# Side-chain replacements in a nanobody against a Pseudoflavonifractor sporulation protein

Target, a sporulation protein from Pseudoflavonifractor: MTAYYPLLMKLGITPNYVAFSQTACALKLIRGNPDALQLVTKCLYPDVAKQFGTNWKAVERNIRSAADIAWRCNPQLVTNLAGYPLMERPKAAQFIAILSRADVSSLS

Starting nanobody, numbered sequentially along the chain: QVQLVESGGGLVQPGGRLRLSCAASGFTSSISLVQWYRQSPGTERELVAAIMIRGGRTDYGDSVKGRFTISRDNAKTTVYLEMNSLKPEDTATYYCSADARNTNYWGRGTQVTVSS

Predicted complex (target, then binder):
């Protein structure tokens, strides 16, 4: 069970989106190996892609879609999680980094 | 509940200066983010500047970088937008926005008009 599910839903990313499952998977993988965040295209996205029977570019596209949803639905929450000002939608890798630092224990 | 009141708008000539204020009242201790937006008739609202209340980090829209400065009163709950080298395209209603505990509050806006 992923502690990030409530956070994703607060951002408007619901379980019916492919983006939900792949973003949650990415965050779970980062919890098990924080170094994956340094190598998103070489390690993180390919590892997510293996679990979903797809390729790393499709994973990046889906995470970018999740970032777009979050930015449209709750840009202030995204900015607060980042801890620095965001003037536009975060990039896919940036979005994952922002969510990976979130304190999910306070989201219930 | 947070209430925001903008002030400091007015008519100014190109190249001029203005300082806008956003005064917050009510339950202000939970404010984490303050932003300035602007909107001209017939256009979408544009994010102009932002400040993280914790830490004081700031950022700006490309159209105003180097000309505008957002800052916070150390004593309290007022956020400023210093606007220098004003241009006619800066003419807009300027709105202050504050986020507190995932609730976004807006002021009524203050008009800035830059013309000869």
């Amino acid at each position: 069970m992923t502690a990030y599910y409530p956070l994703l839903m607060k951002l408007g990313i619901t379980p019916n989106y492919v983006a939900f499952s792949q973003t949650a998977c990415a965050l779970k993988l980062i919890r098990g190996n924080p170094d994956a965040l340094q190598l998103v295209t070489k390690c993180l996205y390919p590892d997510v892609a293996k679990q979903f029977g797809t390729n790393w570019k499709a994973v990046e596209r889906n995470i970018r879609s999740a970032a777009d949803i979050a930015w449209r639905c709750n840009p202030q929450l995204v900015t607060n999680l980042a801890g620095y000002p965001l003037m536009e939608r975060p990039k896919a890798a940036q979005f994952i980094a922002i969510l990976s630092r979130a304190d999910v224990s306070s989201l219930s | 509940q947070v209430q925001l009141v903008e002030s400091g708008g007015g008519l100014v000539q190109p190249g001029g200066r203005l300082r806008l204020s956003c005064a917050a009242s009510g339950f202000t201790s939970s404010i984490s983010l303050v932003q300035w937006y602007r909107q001209s008739p017939g256009t979408e609202r544009e994010l102009v500047a932002a400040i993280m209340i914790r830490g004081g980090r700031t950022d700006y829209g490309d159209s105003v970088k180097g000309r505008f400065t957002i800052s916070r009163d150390n004593a309290k709950t007022t956020v400023y937008l210093e606007m220098n080298s004003l241009k006619p395209e800066d003419t807009a209603t300027y709105y202050c926005s504050a986020d507190a505990r995932n609730t976004n509050y807006w002021g009524r806006g203050t008009q800035v008009t830059v013309s000869s």

All structures and outcomes here are computed predictions, untested by experiment.

## Asp59 to Gly

Binder Asp59, in CDR2, rests against target Pro85 and Met87. When Gly is introduced here, predicted binding improves, and this mutant becomes the parent for further replacements. Gly59 only grazes those residues. Removing a charge from beside nonpolar side chains may help in this setting.

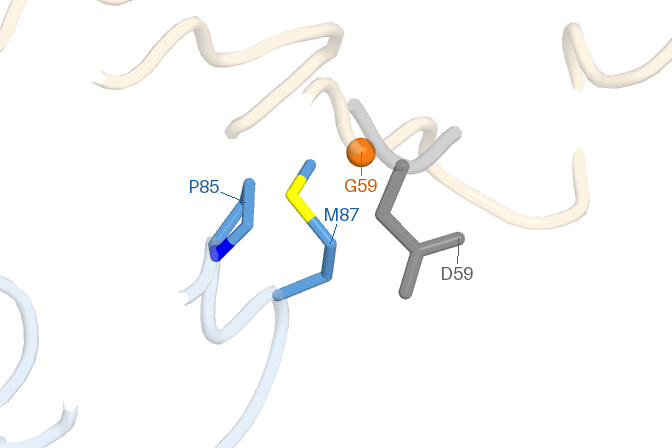
Asp59 to Gly beside target Pro85 and Met87, with the old side chain gray, the new residue orange and the target residues blue. The close-ups each come from a single predicted structure, whose polar contacts are dashed; the text counts only contacts that most of the models share.

## Ser32 to Asn, Ile53 to Pro and Asn104 to Asp

In the parent, Ser32 (CDR1) hydrogen-bonds to target Asn80, Asn104 (CDR3) hydrogen-bonds to target Gln76, and Ile53 (CDR2) makes no lasting contact. With these replacements, the binder is predicted to bind less tightly. Both hydrogen bonds disappear, a plausible cause, though Pro53 could also alter its loop.

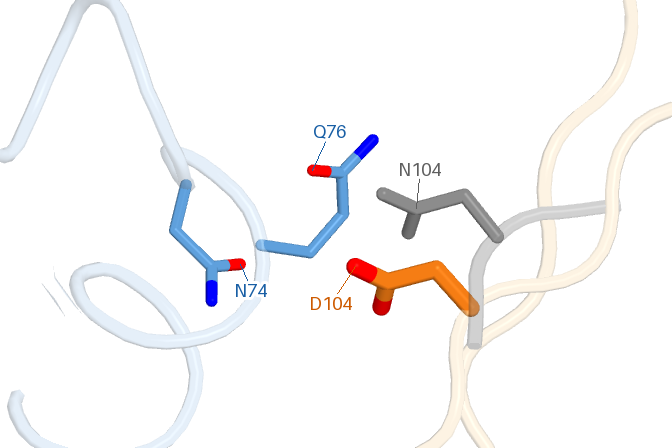
Asn104 to Asp beside target Asn74 and Gln76.

## Asn102 to Ile

Binder Asn102, in CDR3, just brushes target Lys10 and Leu77. The Ile mutant's modelled grip is looser than the parent's. Ile102 packs against target Lys10, Leu77 and Leu107, but binder Gln35 and Tyr37 lose their hydrogen bonds to target Gln76, which may outweigh the added packing.

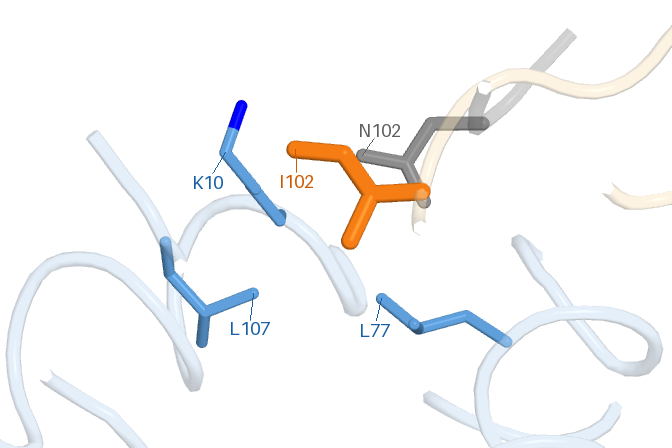
Asn102 to Ile among target Lys10, Leu77 and Leu107.

## Met52 to His and Gly59 to Leu

Binder Met52, in CDR2, lies on the target loop of Gly83, Tyr84 and Pro85, while binder Gly59 skims target Pro85 and Met87. Given both replacements, the mutant is expected to fall far short of the parent. It cannot be placed reliably on the target. A rigid polar ring and a bulkier neighbor may fit this loop poorly, but their effects cannot be separated.

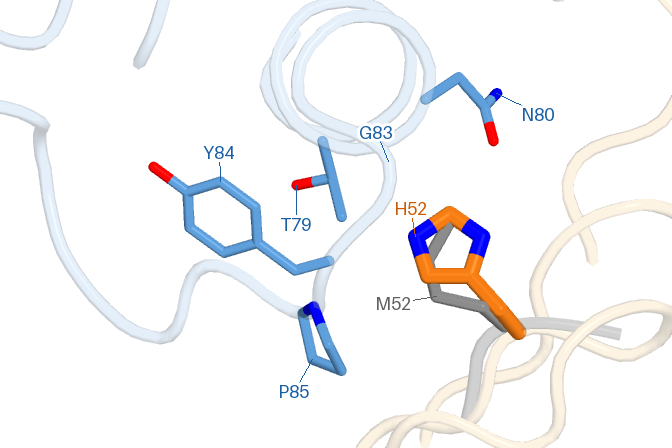
Met52 to His, laid onto the parent's pose, near target Gly83, Tyr84 and Pro85.

## Arg57 to Lys and Gly59 to Asp

Binder Arg57, in CDR2, leans on target Tyr84 and Pro85, near the faint contacts of binder Gly59. Together, these replacements are expected to weaken the complex. Lys57 keeps the same partners and Asp59 regains its original packing, while binder Tyr37 loses its bond to target Gln76. Undoing the earlier gain at position 59 may be enough to explain the result.

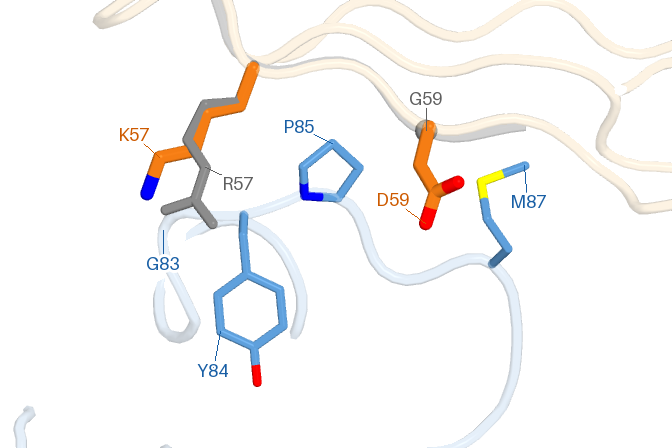
Arg57 to Lys and Gly59 to Asp along target Tyr84, Pro85 and Met87.

## Leu33 to Asn

Binder Leu33, in CDR1, sits against Gln76 and Thr79 on a target helix. The prediction for Asn here amounts to a setback. Asn33 hydrogen-bonds to the backbone and side chain of target Gln76, and binder Ser97 and Asn102 gain bonds to the helix, but binder Gln35 and Tyr37 lose theirs. Rearranged polar contacts may not repay the lost packing.

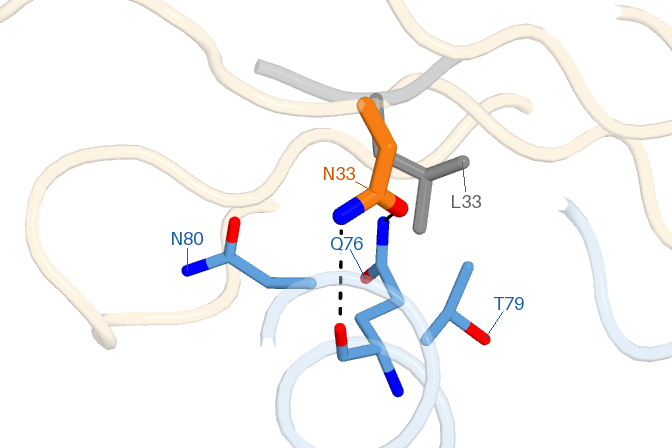
Leu33 to Asn against target Gln76, Thr79 and Asn80.

## Asn104 to Asp

Binder Asn104 both touches and hydrogen-bonds to target Gln76. When Asp alone is introduced into the parent, computed binding declines. The packing remains but the bond goes. Asp adds a charge and lacks the amide's hydrogen-bond donor, and either difference could be responsible.

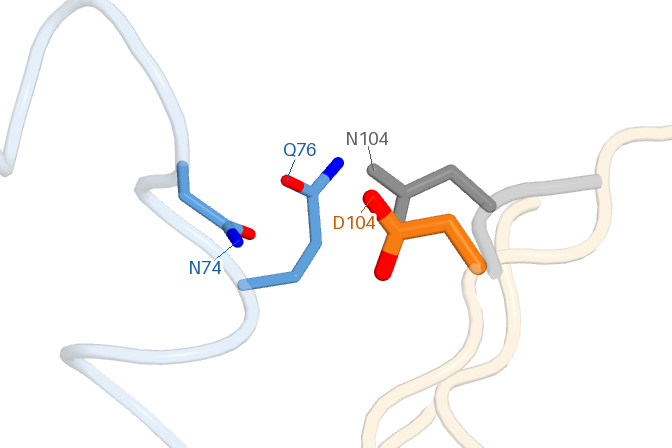
Asn104 to Asp next to target Asn74 and Gln76.

## Ser32 to Lys and Asn104 to His

The parent's Ser32 and Asn104 bond to target Asn80 and Gln76, respectively. With Lys and His in their places, the modelled binder holds the target less tightly. His104 preserves its bond, and binder Arg57 gains one to the backbone of target Gly83, but Lys32 scarcely meets target Asn80. This suggests a cost at position 32 without isolating it.

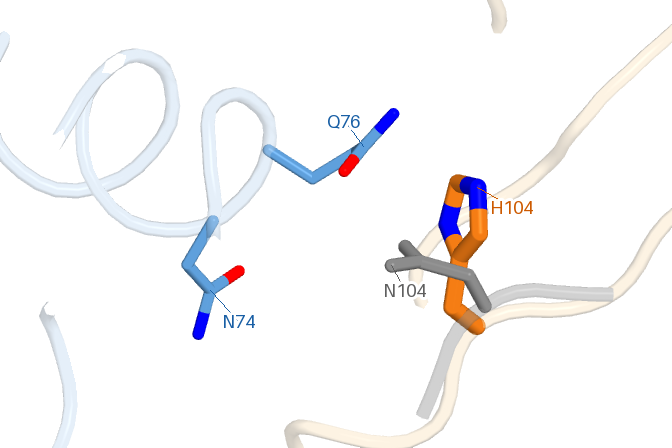
Asn104 to His beside target Asn74 and Gln76.

## Ser32, Met52 and Asn104 to Tyr

These binder residues engage target Asn80, the Gly83 to Pro85 loop and Gln76, respectively. The triple Tyr mutant's predicted grip is far looser than before. No dependable binding arrangement emerges. Large rings may crowd the interface, though no single replacement can be blamed.

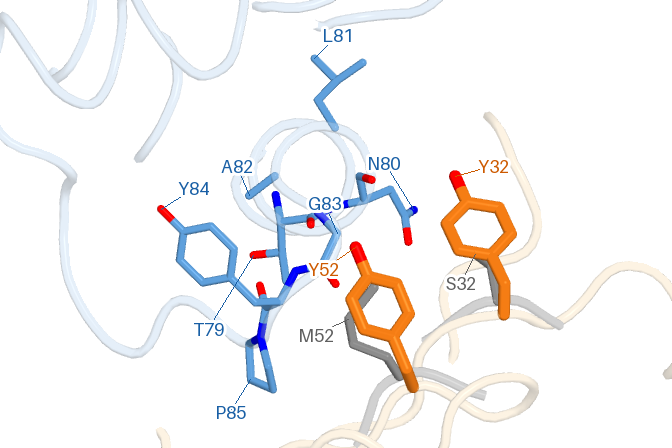
Met52 to Tyr and Ser32 to Tyr, laid onto the parent's pose, along target Thr79 through Pro85.

## Leu33 to Asn and Asp99 to Thr

Binder Leu33 contacts target Gln76 and Thr79, while binder Asp99, in CDR3, touches target Gln76 and hydrogen-bonds to target Asn80. Given both replacements, the mutant is expected to surpass the parent. It becomes the new parent, carrying Asn33, Gly59 and Thr99.

Asn33 bonds to the backbone of target Gln76, and Thr99 packs against target Asn80. Binder Gln35 shifts its hydrogen bond to target Thr79, and binder Ser97 gains one to target Gln76 as binder Tyr37 loses its own. Since Asn33 alone is unfavorable, Thr99 makes the difference here, perhaps because a small neutral side chain suits this uncharged stretch of helix better than a carboxylate.

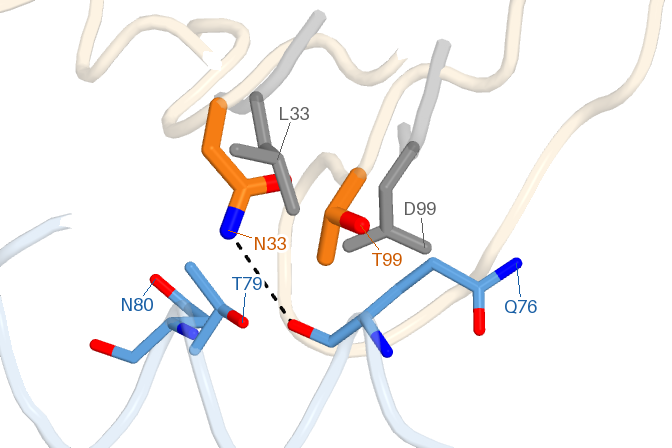
Leu33 to Asn and Asp99 to Thr facing target Gln76, Thr79 and Asn80.

## Asn33 to Val, Arg57 to Gly and Ser97 to Tyr

Binder Asn33 and Ser97 (CDR3) hydrogen-bond to target Gln76, while binder Arg57 bonds to the backbone of target Gly83 and lies against target Tyr84 and Pro85. The combination is expected to weaken the complex greatly. Its binding geometry is uncertain. Val and Gly lack side-chain hydrogen-bonding groups, and Tyr may be too large for the space Ser occupies.

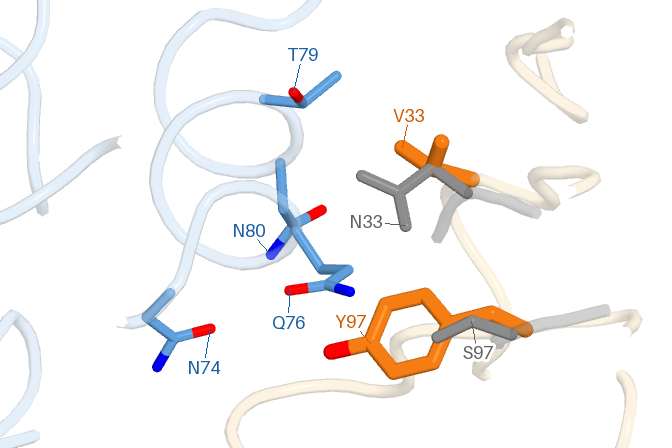
Asn33 to Val and Ser97 to Tyr near target Asn74, Gln76, Thr79 and Asn80.

## Ser32 to Thr and Ser97 to Asn

The parent's Ser32 and Ser97 hydrogen-bond to target Asn80 and Gln76, respectively. The computed result of replacing both is a large setback. Thr32 keeps its bond and adds packing, whereas Asn97 touches target Gln76 without bonding, and binder Tyr37 and Asn104 gain bonds to that residue. These contacts do not explain so large a decline.

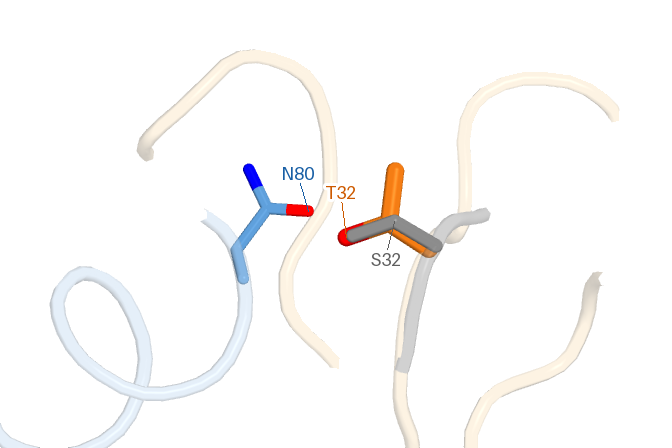
Ser32 to Thr beside target Asn80.

## Met52 to Leu

In this parent, Met52 reaches target Thr79 as well as Gly83, Tyr84 and Pro85. When Leu is introduced, predicted binding declines. Leu52 retains the loop contacts but misses target Thr79. The longer, unbranched Met probably fits better between helix and loop.

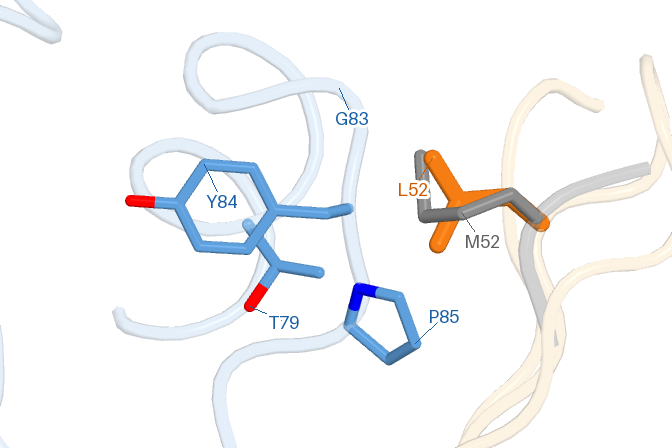
Met52 to Leu among target Thr79, Gly83, Tyr84 and Pro85.

## Asn33 to Leu, Gly59 to Asp and Asn102 to Ile

Binder Asn33 bonds to the backbone of target Gln76, and binder Gly59 grazes target Pro85 and Met87. Binder Asn102 now touches target Leu77 and bonds to target Asn80. With all three replacements, the binder is predicted to bind more tightly. This mutant becomes the parent, with positions 33 and 59 restored and Thr99 retained.

Leu33 covers target Gln76, Thr79 and Asn80, Asp59 rests on target Pro85 and Met87, and Ile102 meets target Lys10, Leu77 and Leu107. The backbone of binder Arg101 gains a bond to target Asn80, while binder Gln35 and Ser97 lose their bonds to the helix. Broader packing may explain the gain, though no replacement is isolated. Ile102 fares poorly in the earlier parent, so its value probably depends on its neighbors.

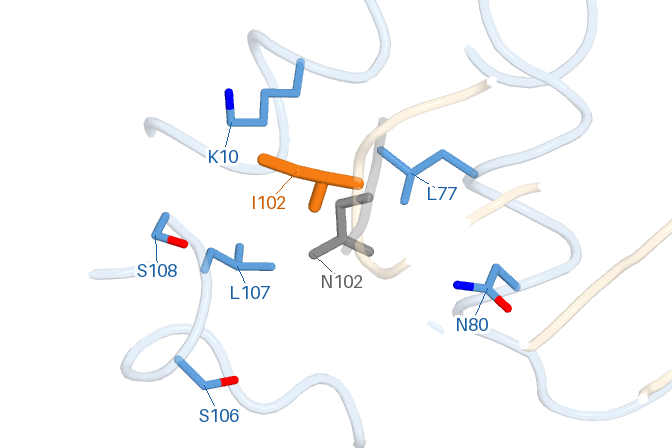
Asn102 to Ile near target Lys10, Leu77, Asn80 and Leu107.

## Ile102 to Asp

Binder Ile102 nestles against target Lys10, Leu77 and Leu107. The Asp mutant's predicted grip is about as tight as before, and the parent keeps Ile. Asp102 touches the same residues and adds a salt bridge to target Lys10, which may offset the cost of putting a charge beside leucines.

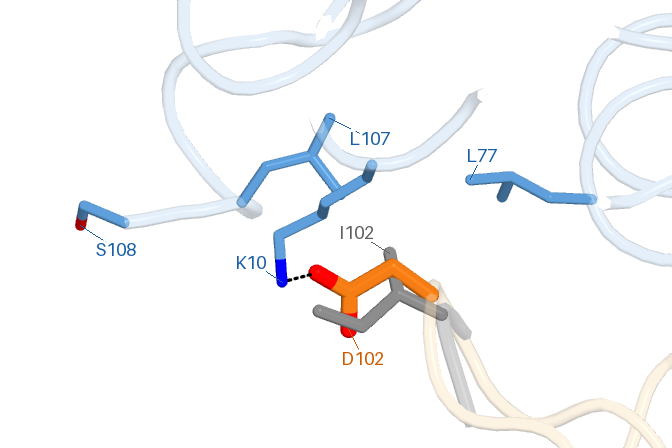
Ile102 to Asp among target Lys10, Leu77 and Leu107.

## Leu33 to Phe

Binder Leu33 lies across target Gln76, Thr79 and Asn80. Given Phe here, the mutant is expected to fall far below the parent, which is retained. No trustworthy placement on the target results, suggesting that the ring is too bulky to sit against the helix.

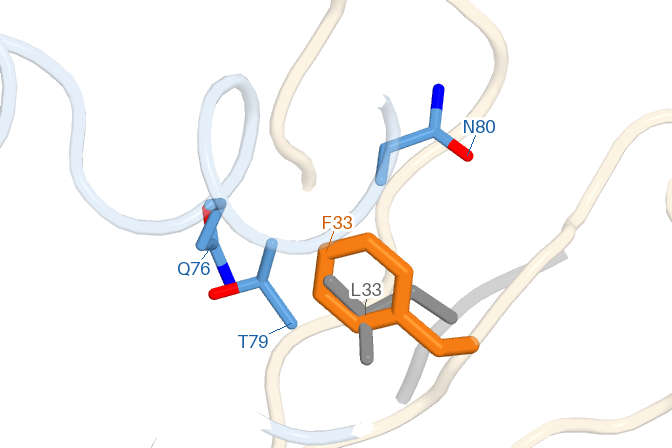
Leu33 to Phe near target Gln76, Thr79 and Asn80.

## The design with Asp99 to Thr and Asn102 to Ile

The best design overall carries just these two replacements and is predicted to bind far better than the starting nanobody.

Final sequence: QVQLVESGGGLVQPGGRLRLSCAASGFTSSISLVQWYRQSPGTERELVAAIMIRGGRTDYGDSVKGRFTISRDNAKTTVYLEMNSLKPEDTATYYCSATARITNYWGRGTQVTVSS

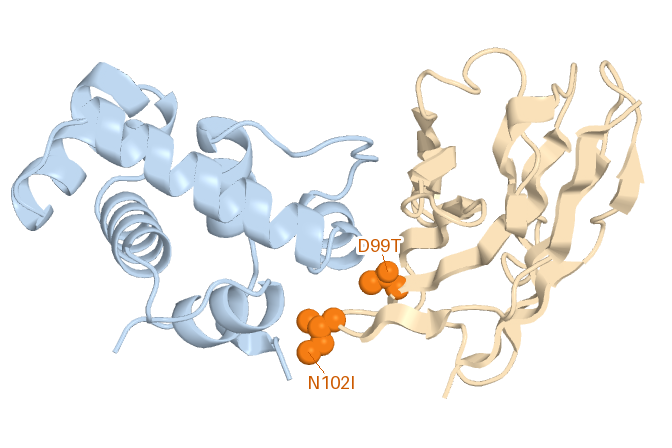
The final complex, with the target pale blue, the binder pale orange, and binder Thr99 and Ile102 as orange spheres.

## What this target wants from a binder

The predictions favor a close fit to the target helix bearing Gln76, Thr79 and Asn80. On the binder, this means Leu33 for packing (Asn also serves alongside Thr99), small neutral Thr99, and Ser32 and Asn104 for hydrogen bonds, the latter reaching target Asn74 in the final design. Against the target loop from Gly83 to Met87, they favor flexible binder Met52, supported by Arg57 and framework Leu47, with Gly or Asp at position 59 depending on context. Binder position 102 accepts either Ile, to pack against the target's leucines, or Asp, to pair with target Lys10.

The predictions disfavor Phe33, Leu52 and Asp104 in the binder. Rings at position 52, larger residues at 32 or 97, and replacements of Arg57 also appear risky, although that evidence comes only from combined replacements.